The target is a dynactin domain-containing protein from Spirurina, possibly just one domain of it.

Target sequence: MRREHVTKSHKAEQWAQCAKFNYLLNALECVLRKFESAVQHCSVERLSRLAQLQLEMAAQERMIDQYIDLLKTDHLDENTSSANLEKGITYFQELFGILI

Starting nanobody, numbered sequentially along the chain like the target: QVQLQESGGGLVQAGGSLRLSCAASGRTSGLLIMAWFRQTPGKEREFVAAIIWRSNRTLYADSVKGRLTISRGNAKNTVSLQMNVLKPDDTAVYYCAAFIRRGLRLKTYWGQGTQVTVSS

Computed backbone of the complex, before any changes:
Amino acid sequence: MRREHVTKSHKAEQWAQCAKFNYLLNALECVLRKFESAVQHCSVERLSRLAQLQLEMAAQERMIDQYIDLLKTDHLDENTSSANLEKGITYFQELFGILI
Amino acid sequence: QVQLQESGGGLVQAGGSLRLSCAASGRTSGLLIMAWFRQTPGKEREFVAAIIWRSNRTLYADSVKGRLTISRGNAKNTVSLQMNVLKPDDTAVYYCAAFIRRGLRLKTYWGQGTQVTVSS
């Protein structure tokens, strides 16, 4: 009884956290789609700026890859913070909004 | 994985011409932009020219307008940079770049570079 109750509570919390991460990754997908559409009107200044930021962008991409791997391997749980992914999404939203 | 290979660099007298080429190989789906950058020692990479893959829109730095022309090459996923009326200030390593979206990643790939030297 107690073990099953605690186990069911942790499974629900884990499921909710995984759903949150999938939602956040879908939001990132939308940001990237907007960037792809906007790139058709990209200026010289913005393209040069984007290339200068490649190391910073690569760091964000590596962090995102880690969360994707956690989801794929079923190692993401309720104790996995979403804070860095949320900051990464905001980073790309602001970067693309200012540069494009 | 994408690999970029530049070719066509070399030594040329001022006023001369060179044609650079870059071929992208590997998984090139999601290609957005192919571009040329250049770099002199001690300076940051400088944008030269780009072509936006879907629309064929071309972009040029002010310093090279009218002298350099980017175009698609004959082979798949290739670009060329026709360089005319070259000046000593054009001396640099020229890097090909590809901006590619792959799923939830936005990747920039760089070639190894090709040296262009313009002598007085």

All structures and binding effects described here are computed predictions, and none is an experimental measurement.

## Variant 1: L106V

The L106V variant, modelled in complex with the target, is seemingly a much weaker binder than its parent, the starting design. Leu106, in the binder's CDR3 loop, packs against the target's Leu32, Phe35, Met57 and Phe96, and its backbone hydrogen-bonds to Glu61. The variant has no reliable pose, perhaps because the shorter valine cannot reach far enough into this hydrophobic patch.

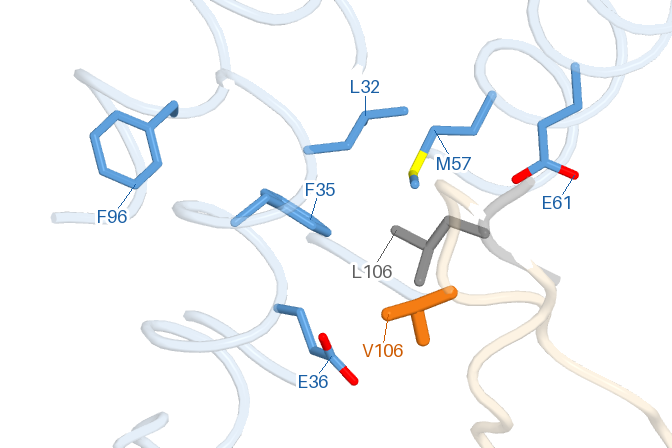
L106V, with the old side chain in gray, the new one in orange, and target residues including Leu32, Phe35 and Met57 in blue. Only one of the repeated predictions is pictured each time, with dashes for its possible hydrogen bonds; a bond that most other predictions lack is treated as absent in the text.

## Variant 2: I52M and L59W

With I52M and L59W, this binder is predicted to grip the target far worse. In the parent's CDR2, Ile52 rests on the target's Gln40 and Leu59 on its Val44. A flexible methionine or a bulky tryptophan may fit poorly here, but with no dependable pose, neither can be singled out.

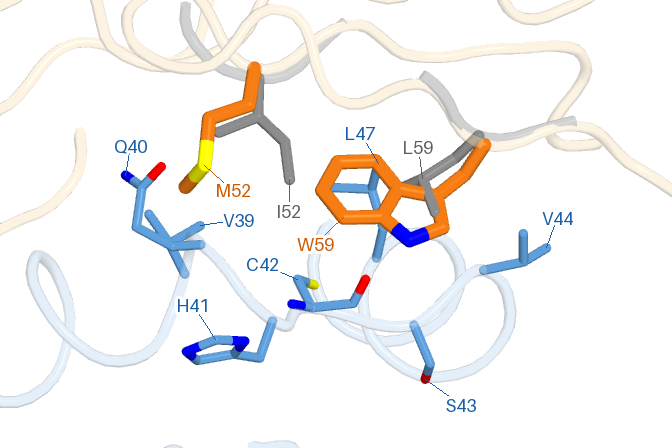
I52M and L59W overlaid on the parent's pose, near target Gln40 and Val44.

## Variant 3: G103P and L104N

The G103P and L104N substitutions together enhance predicted affinity. In CDR3, Gly103 grazes the target's Glu29 and Leu32, while proline grazes only Glu29. Leu104 packs on target Leu25, Glu29 and Leu32. Asn104 keeps the Leu25 packing, hydrogen-bonds to that residue's backbone, and bonds to Glu29 through its own backbone.

Elsewhere, binder Phe47 gains a contact with target Ser48 and Lys107 a salt bridge to Asp65, while binder Ile33 and Phe99 lose some packing. A stiffer loop or the new hydrogen bonds could explain the gain. This variant becomes the parent.

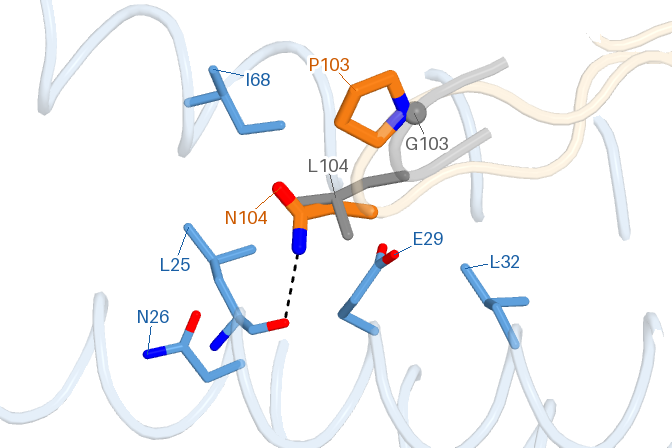
G103P and L104N beside target Leu25, Glu29 and Leu32.

## Variant 4: L32R and T108Q

L32R with T108Q is expected to weaken binding sharply. The binder's Leu32, in CDR1, packs on target Glu36, and Thr108, in CDR3, only brushes Glu61. Arginine might seem a natural partner for glutamate, yet no convincing complex emerges, and either change could be responsible.

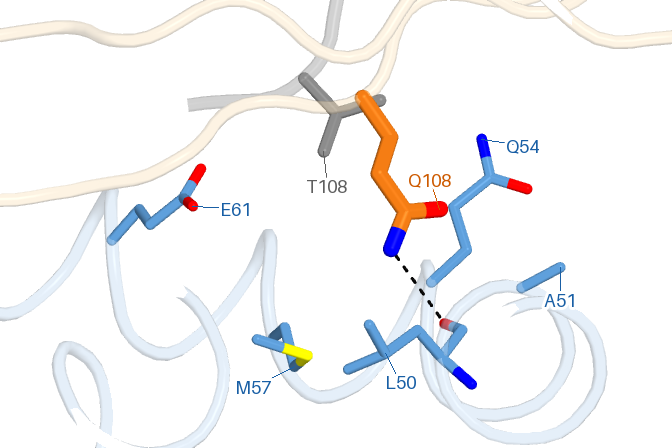
T108Q near target Gln54, Met57 and Glu61.

## Variant 5: F99Y and L106G

The modelled F99Y and L106G variant appears to be a far weaker binder, with no settled pose. In this parent's CDR3, Phe99 has no consistent target contact, while Leu106 packs on target Phe35. Glycine removes that hydrophobic side chain and may also loosen the loop.

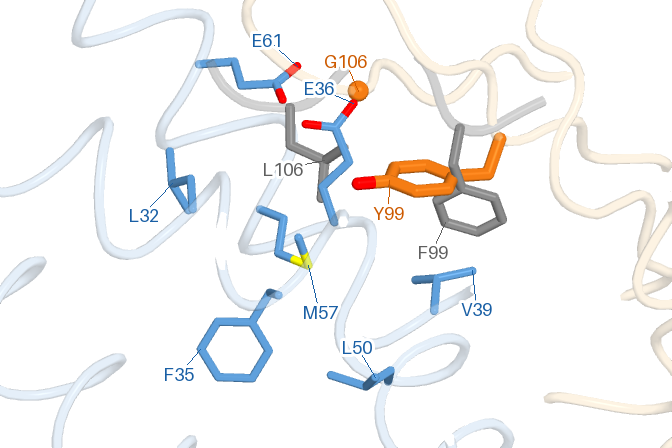
F99Y and L106G among target Phe35, Leu50 and Met57.

## Variant 6: F99Y

With F99Y alone, the binder's predicted grip is about the same. Tyrosine packs on target Leu50, where phenylalanine had no steady partner, and binder Arg101 adds packing on Glu36. The parent is kept. Since the extra hydroxyl is tolerated, L106G is the likely cause of the previous loss.

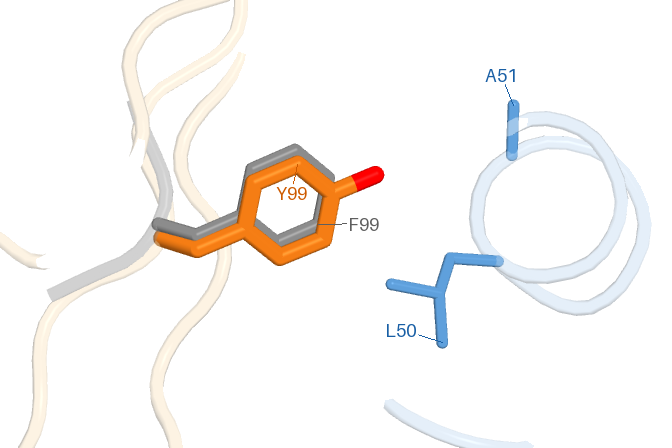
F99Y next to target Leu50 and Ala51.

## Variant 7: R105M

The R105M substitution reduces computed affinity. Arg105, in CDR3, forms a salt bridge with the target's Asp65 and packs on Ile68. Methionine lies against Glu61 and Asp65 but cannot pair with their charges, which probably accounts for the decline. Binder Phe47 also loses its contact with target Ser48.

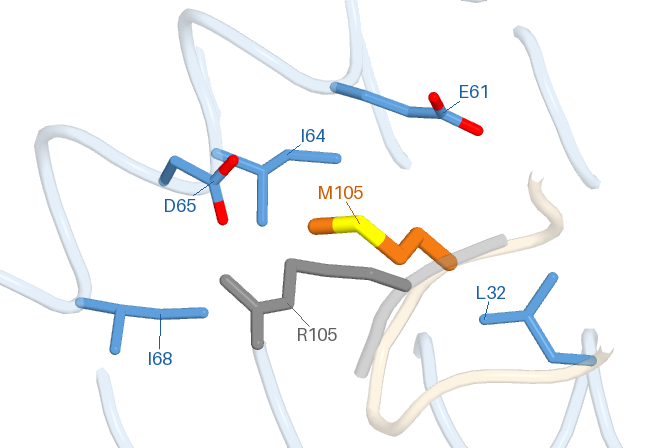
R105M alongside target Glu61, Asp65 and Ile68.

## Variant 8: K107G

K107G is expected to improve binding. It gives up the salt bridge between CDR3's Lys107 and target Asp65, leaving a glycine that hardly meets Glu61. However, binder Phe99 now packs on target Leu47, Leu106 on Phe92 and Trp110 on Ala51, although Phe47 leaves Ser48.

Glycine may let the loop settle more closely onto the hydrophobic surface, which could be worth more than an ion pair. This variant is the new parent.

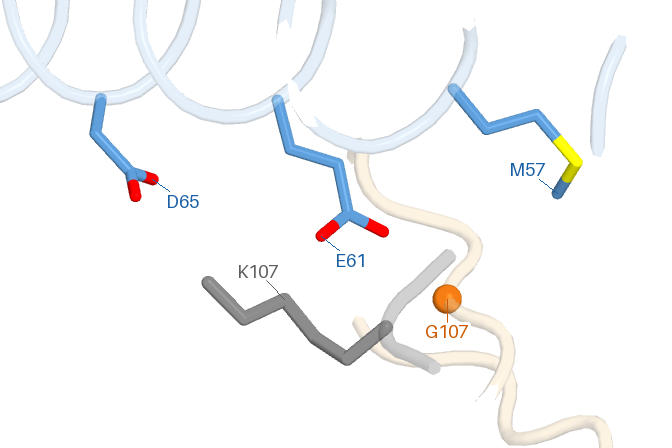
K107G near target Met57, Glu61 and Asp65.

## Variant 9: L32S and I52L

Modelled with the target, the L32S and I52L variant looks like a much weaker binder. Serine shrinks the binder side chain that packs on target Glu36, and leucine shifts the branch point of the one on Gln40. No trustworthy pose remains to show which matters more.

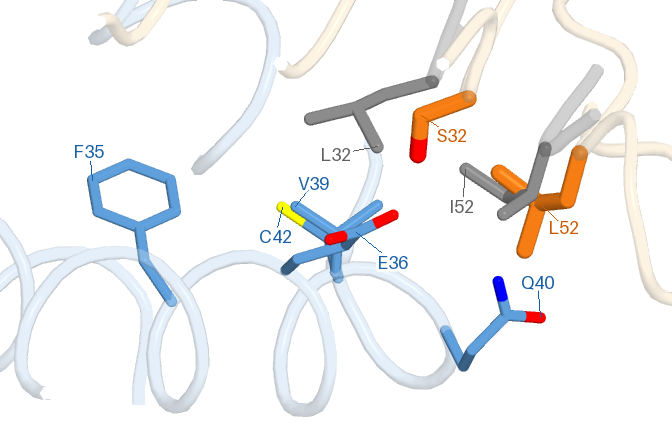
L32S and I52L near target Glu36, Val39 and Gln40.

## Variant 10: I52T

With I52T, this binder is predicted to hold the target far less well. Threonine still packs on target Gln40, while binder Leu32 gains Val39 and Leu106 loses Phe92. These shifts hardly explain so large a drop. Isoleucine's combination of shape and hydrophobicity may matter, which would also fit the methionine and leucine variants.

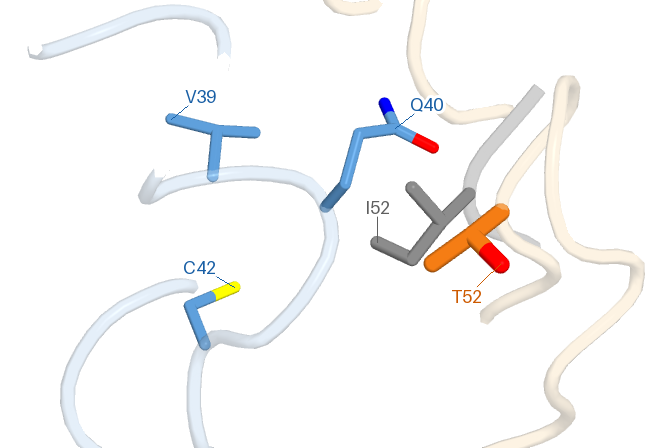
I52T beside target Val39, Gln40 and Cys42.

## Variant 11: S55R

The S55R substitution is roughly neutral for predicted affinity. Ser55, in CDR2, makes only glancing contact with target Gln40, whereas arginine packs on it and hydrogen-bonds to His41. Binder Leu32 also picks up target Val39. The cost of ordering a long side chain may offset these additions, and the parent stays.

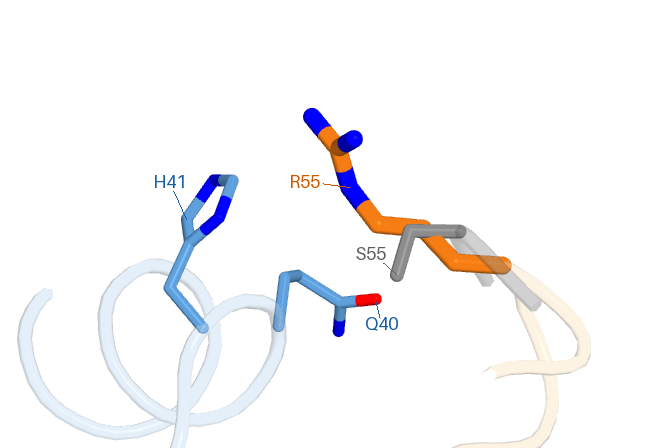
S55R by target Gln40 and His41.

## Variant 12: F99D and G107Q

F99D with G107Q is expected to weaken binding greatly, and the model finds no reliable pose. Binder Phe99 lies on the target's Leu47, Leu50 and Ala51, a nonpolar surface ill suited to aspartate. Glutamine also restores bulk at binder position 107, near target Glu61, so both changes may contribute.

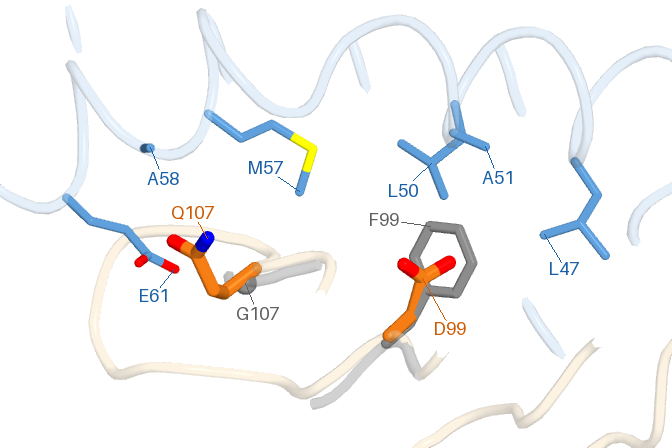
F99D and G107Q overlaid on the parent's pose, near target Leu47, Leu50 and Glu61.

## Variant 13: R101L and L106H

The R101L and L106H variant is seemingly a far weaker binder in the model, with no clear placement. Arg101, in CDR3, forms salt bridges with target Glu29 and Glu36 and packs on Leu32, though it sits near the like-charged Arg33. Leucine forfeits those bridges, while histidine brings polarity to Leu106's site among target Phe35, Met57 and Phe92.

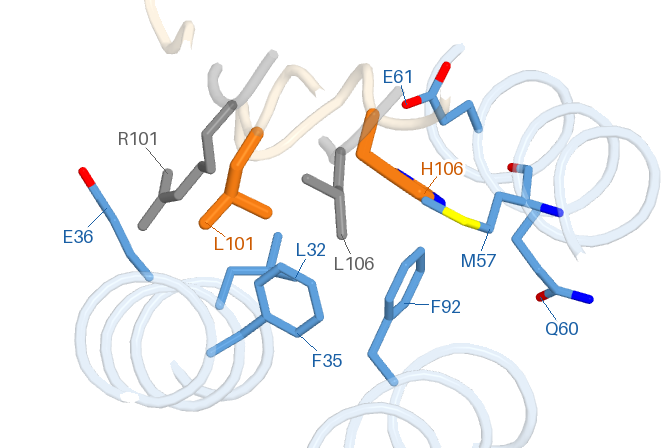
R101L and L106H overlaid on the parent's pose, near target Phe35, Glu36 and Met57.

## Variant 14: R101L and L106W

With R101L and L106W, the predicted grip is far worse, and the pose is again uncertain. Tryptophan is hydrophobic but may be too large for the space by target Phe35, Met57 and Phe92. The loss of binder Arg101's salt bridges could equally be the cause.

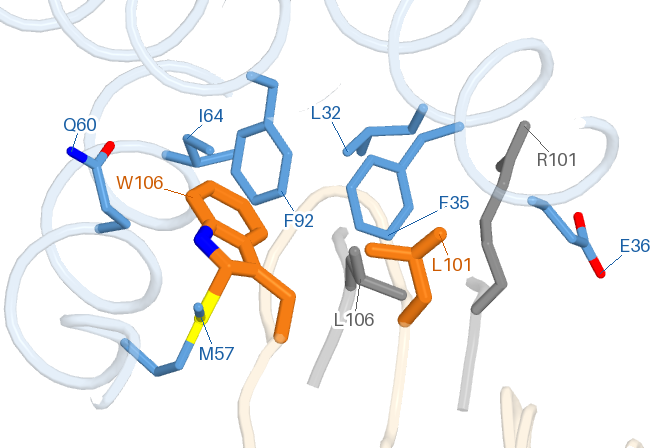
R101L and L106W among target Phe35, Glu36, Met57 and Phe92.

## Variant 15: L106R

The L106R substitution greatly reduces predicted affinity and leaves no dependable pose. It puts a charge where leucine meets the target's nonpolar Phe35, Met57 and Phe92. Taken with the other replacements, this suggests a site that needs both leucine's size and its hydrophobicity.

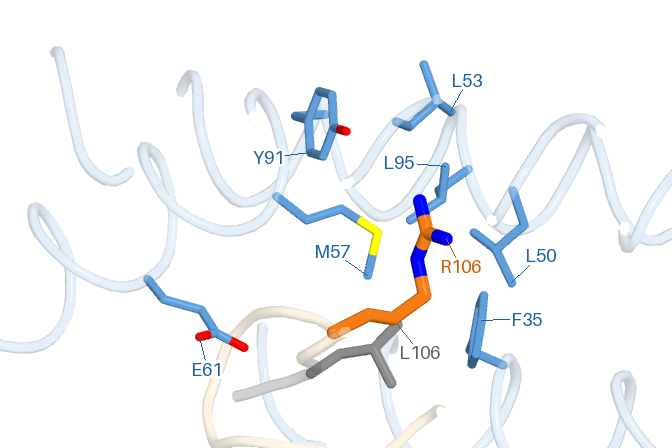
L106R overlaid on the parent's pose, near target Phe35, Leu50 and Met57.

## Variant 16: N104Y

N104Y is expected to improve binding. Tyrosine drops asparagine's hydrogen bond to the backbone of target Leu25, but packs on both Leu25 and Glu29 and keeps the bond from the binder's backbone to Glu29. The broad ring probably covers this stretch of helix better than asparagine does. The change is carried forward.

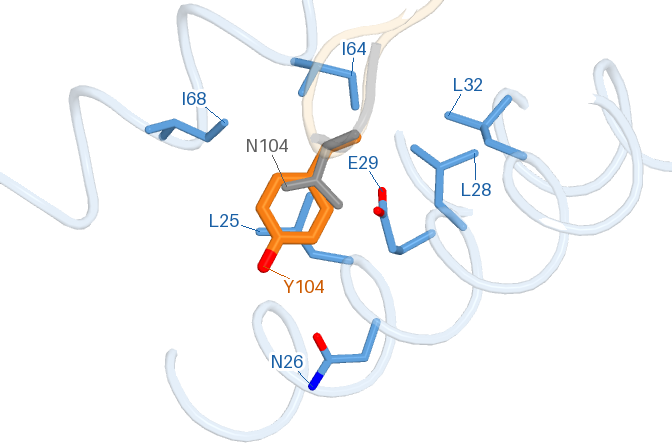
N104Y against target Leu25, Leu28 and Glu29.

## Variant 17: F99L and T108A

The F99L and T108A variant, modelled with the target, is seemingly a stronger binder. Phe99 lies on target Leu47, Leu50 and Ala51, whereas Leu99 packs on Phe35 and Met57, joining Leu106 at that patch. Ala108 touches target Gln54 as threonine does, and binder Arg54 gains a salt bridge to Glu36. Tighter hydrophobic packing is a plausible explanation, but neither change is tested alone. Both are kept.

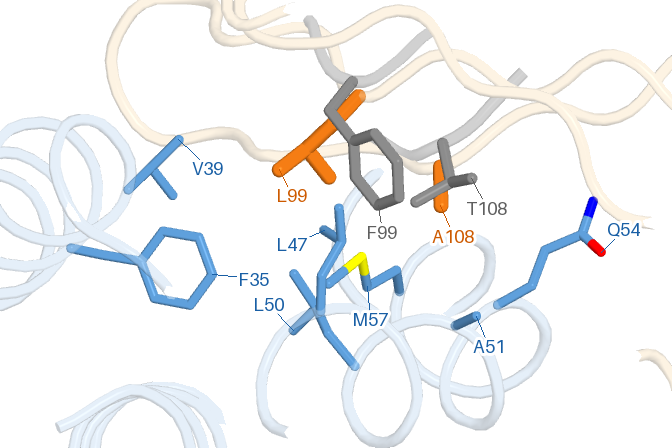
F99L and T108A near target Phe35, Leu50, Gln54 and Met57.

## The resulting design

The best design carries F99L, G103P, L104Y, K107G and T108A, all in CDR3. It has a confidently modelled interface and is predicted to bind far better than the starting nanobody.

Final sequence: QVQLQESGGGLVQAGGSLRLSCAASGRTSGLLIMAWFRQTPGKEREFVAAIIWRSNRTLYADSVKGRLTISRGNAKNTVSLQMNVLKPDDTAVYYCAALIRRPYRLGAYWGQGTQVTVSS

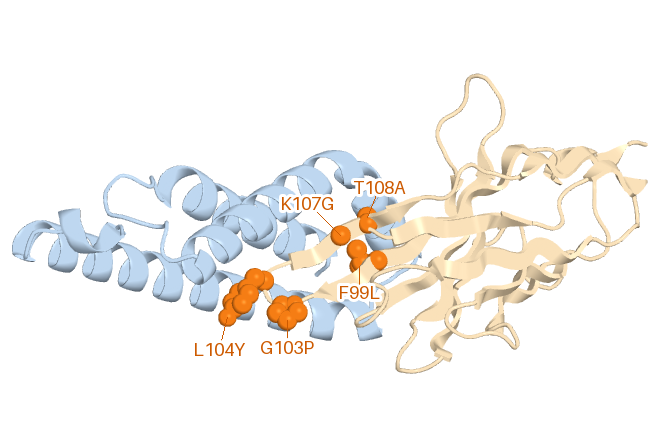
The final complex, with the target in pale blue, the binder in pale orange and side chains that differ from the start as orange spheres.

## What this target wants

The predictions favor hydrophobic side chains of the right size on the target's helical patch around Phe35, Met57 and Phe92. Leucine at binder position 106 is central, since every variant that replaces it fares far worse. Position 99 accommodates leucine, phenylalanine or tyrosine, while aspartate is suspect.

Around this patch, the models favor arginines facing the target's acidic residues. Binder Arg105 pairs with Asp65, and replacing it alone costs predicted affinity. Arg101 pairs with Glu29 and Glu36, though it is never changed in isolation. The final model adds Arg54 on Glu36 and Arg102 on Glu61 and Asp65. Not every salt bridge is worth keeping, as glycine outperforms lysine at 107.

Elsewhere on the binder, the predictions favor tyrosine at 104, over target Leu25 and Glu29, and isoleucine at 52, against Gln40. Binder Leu32 and Leu59 are safest retained, though the evidence comes from paired changes. Arg57 and framework residues Phe37, Phe47 and Trp110 also contact the target but are untested. Above all, the models argue against shrinking or charging position 106, making 52 polar, or removing the charge at 105.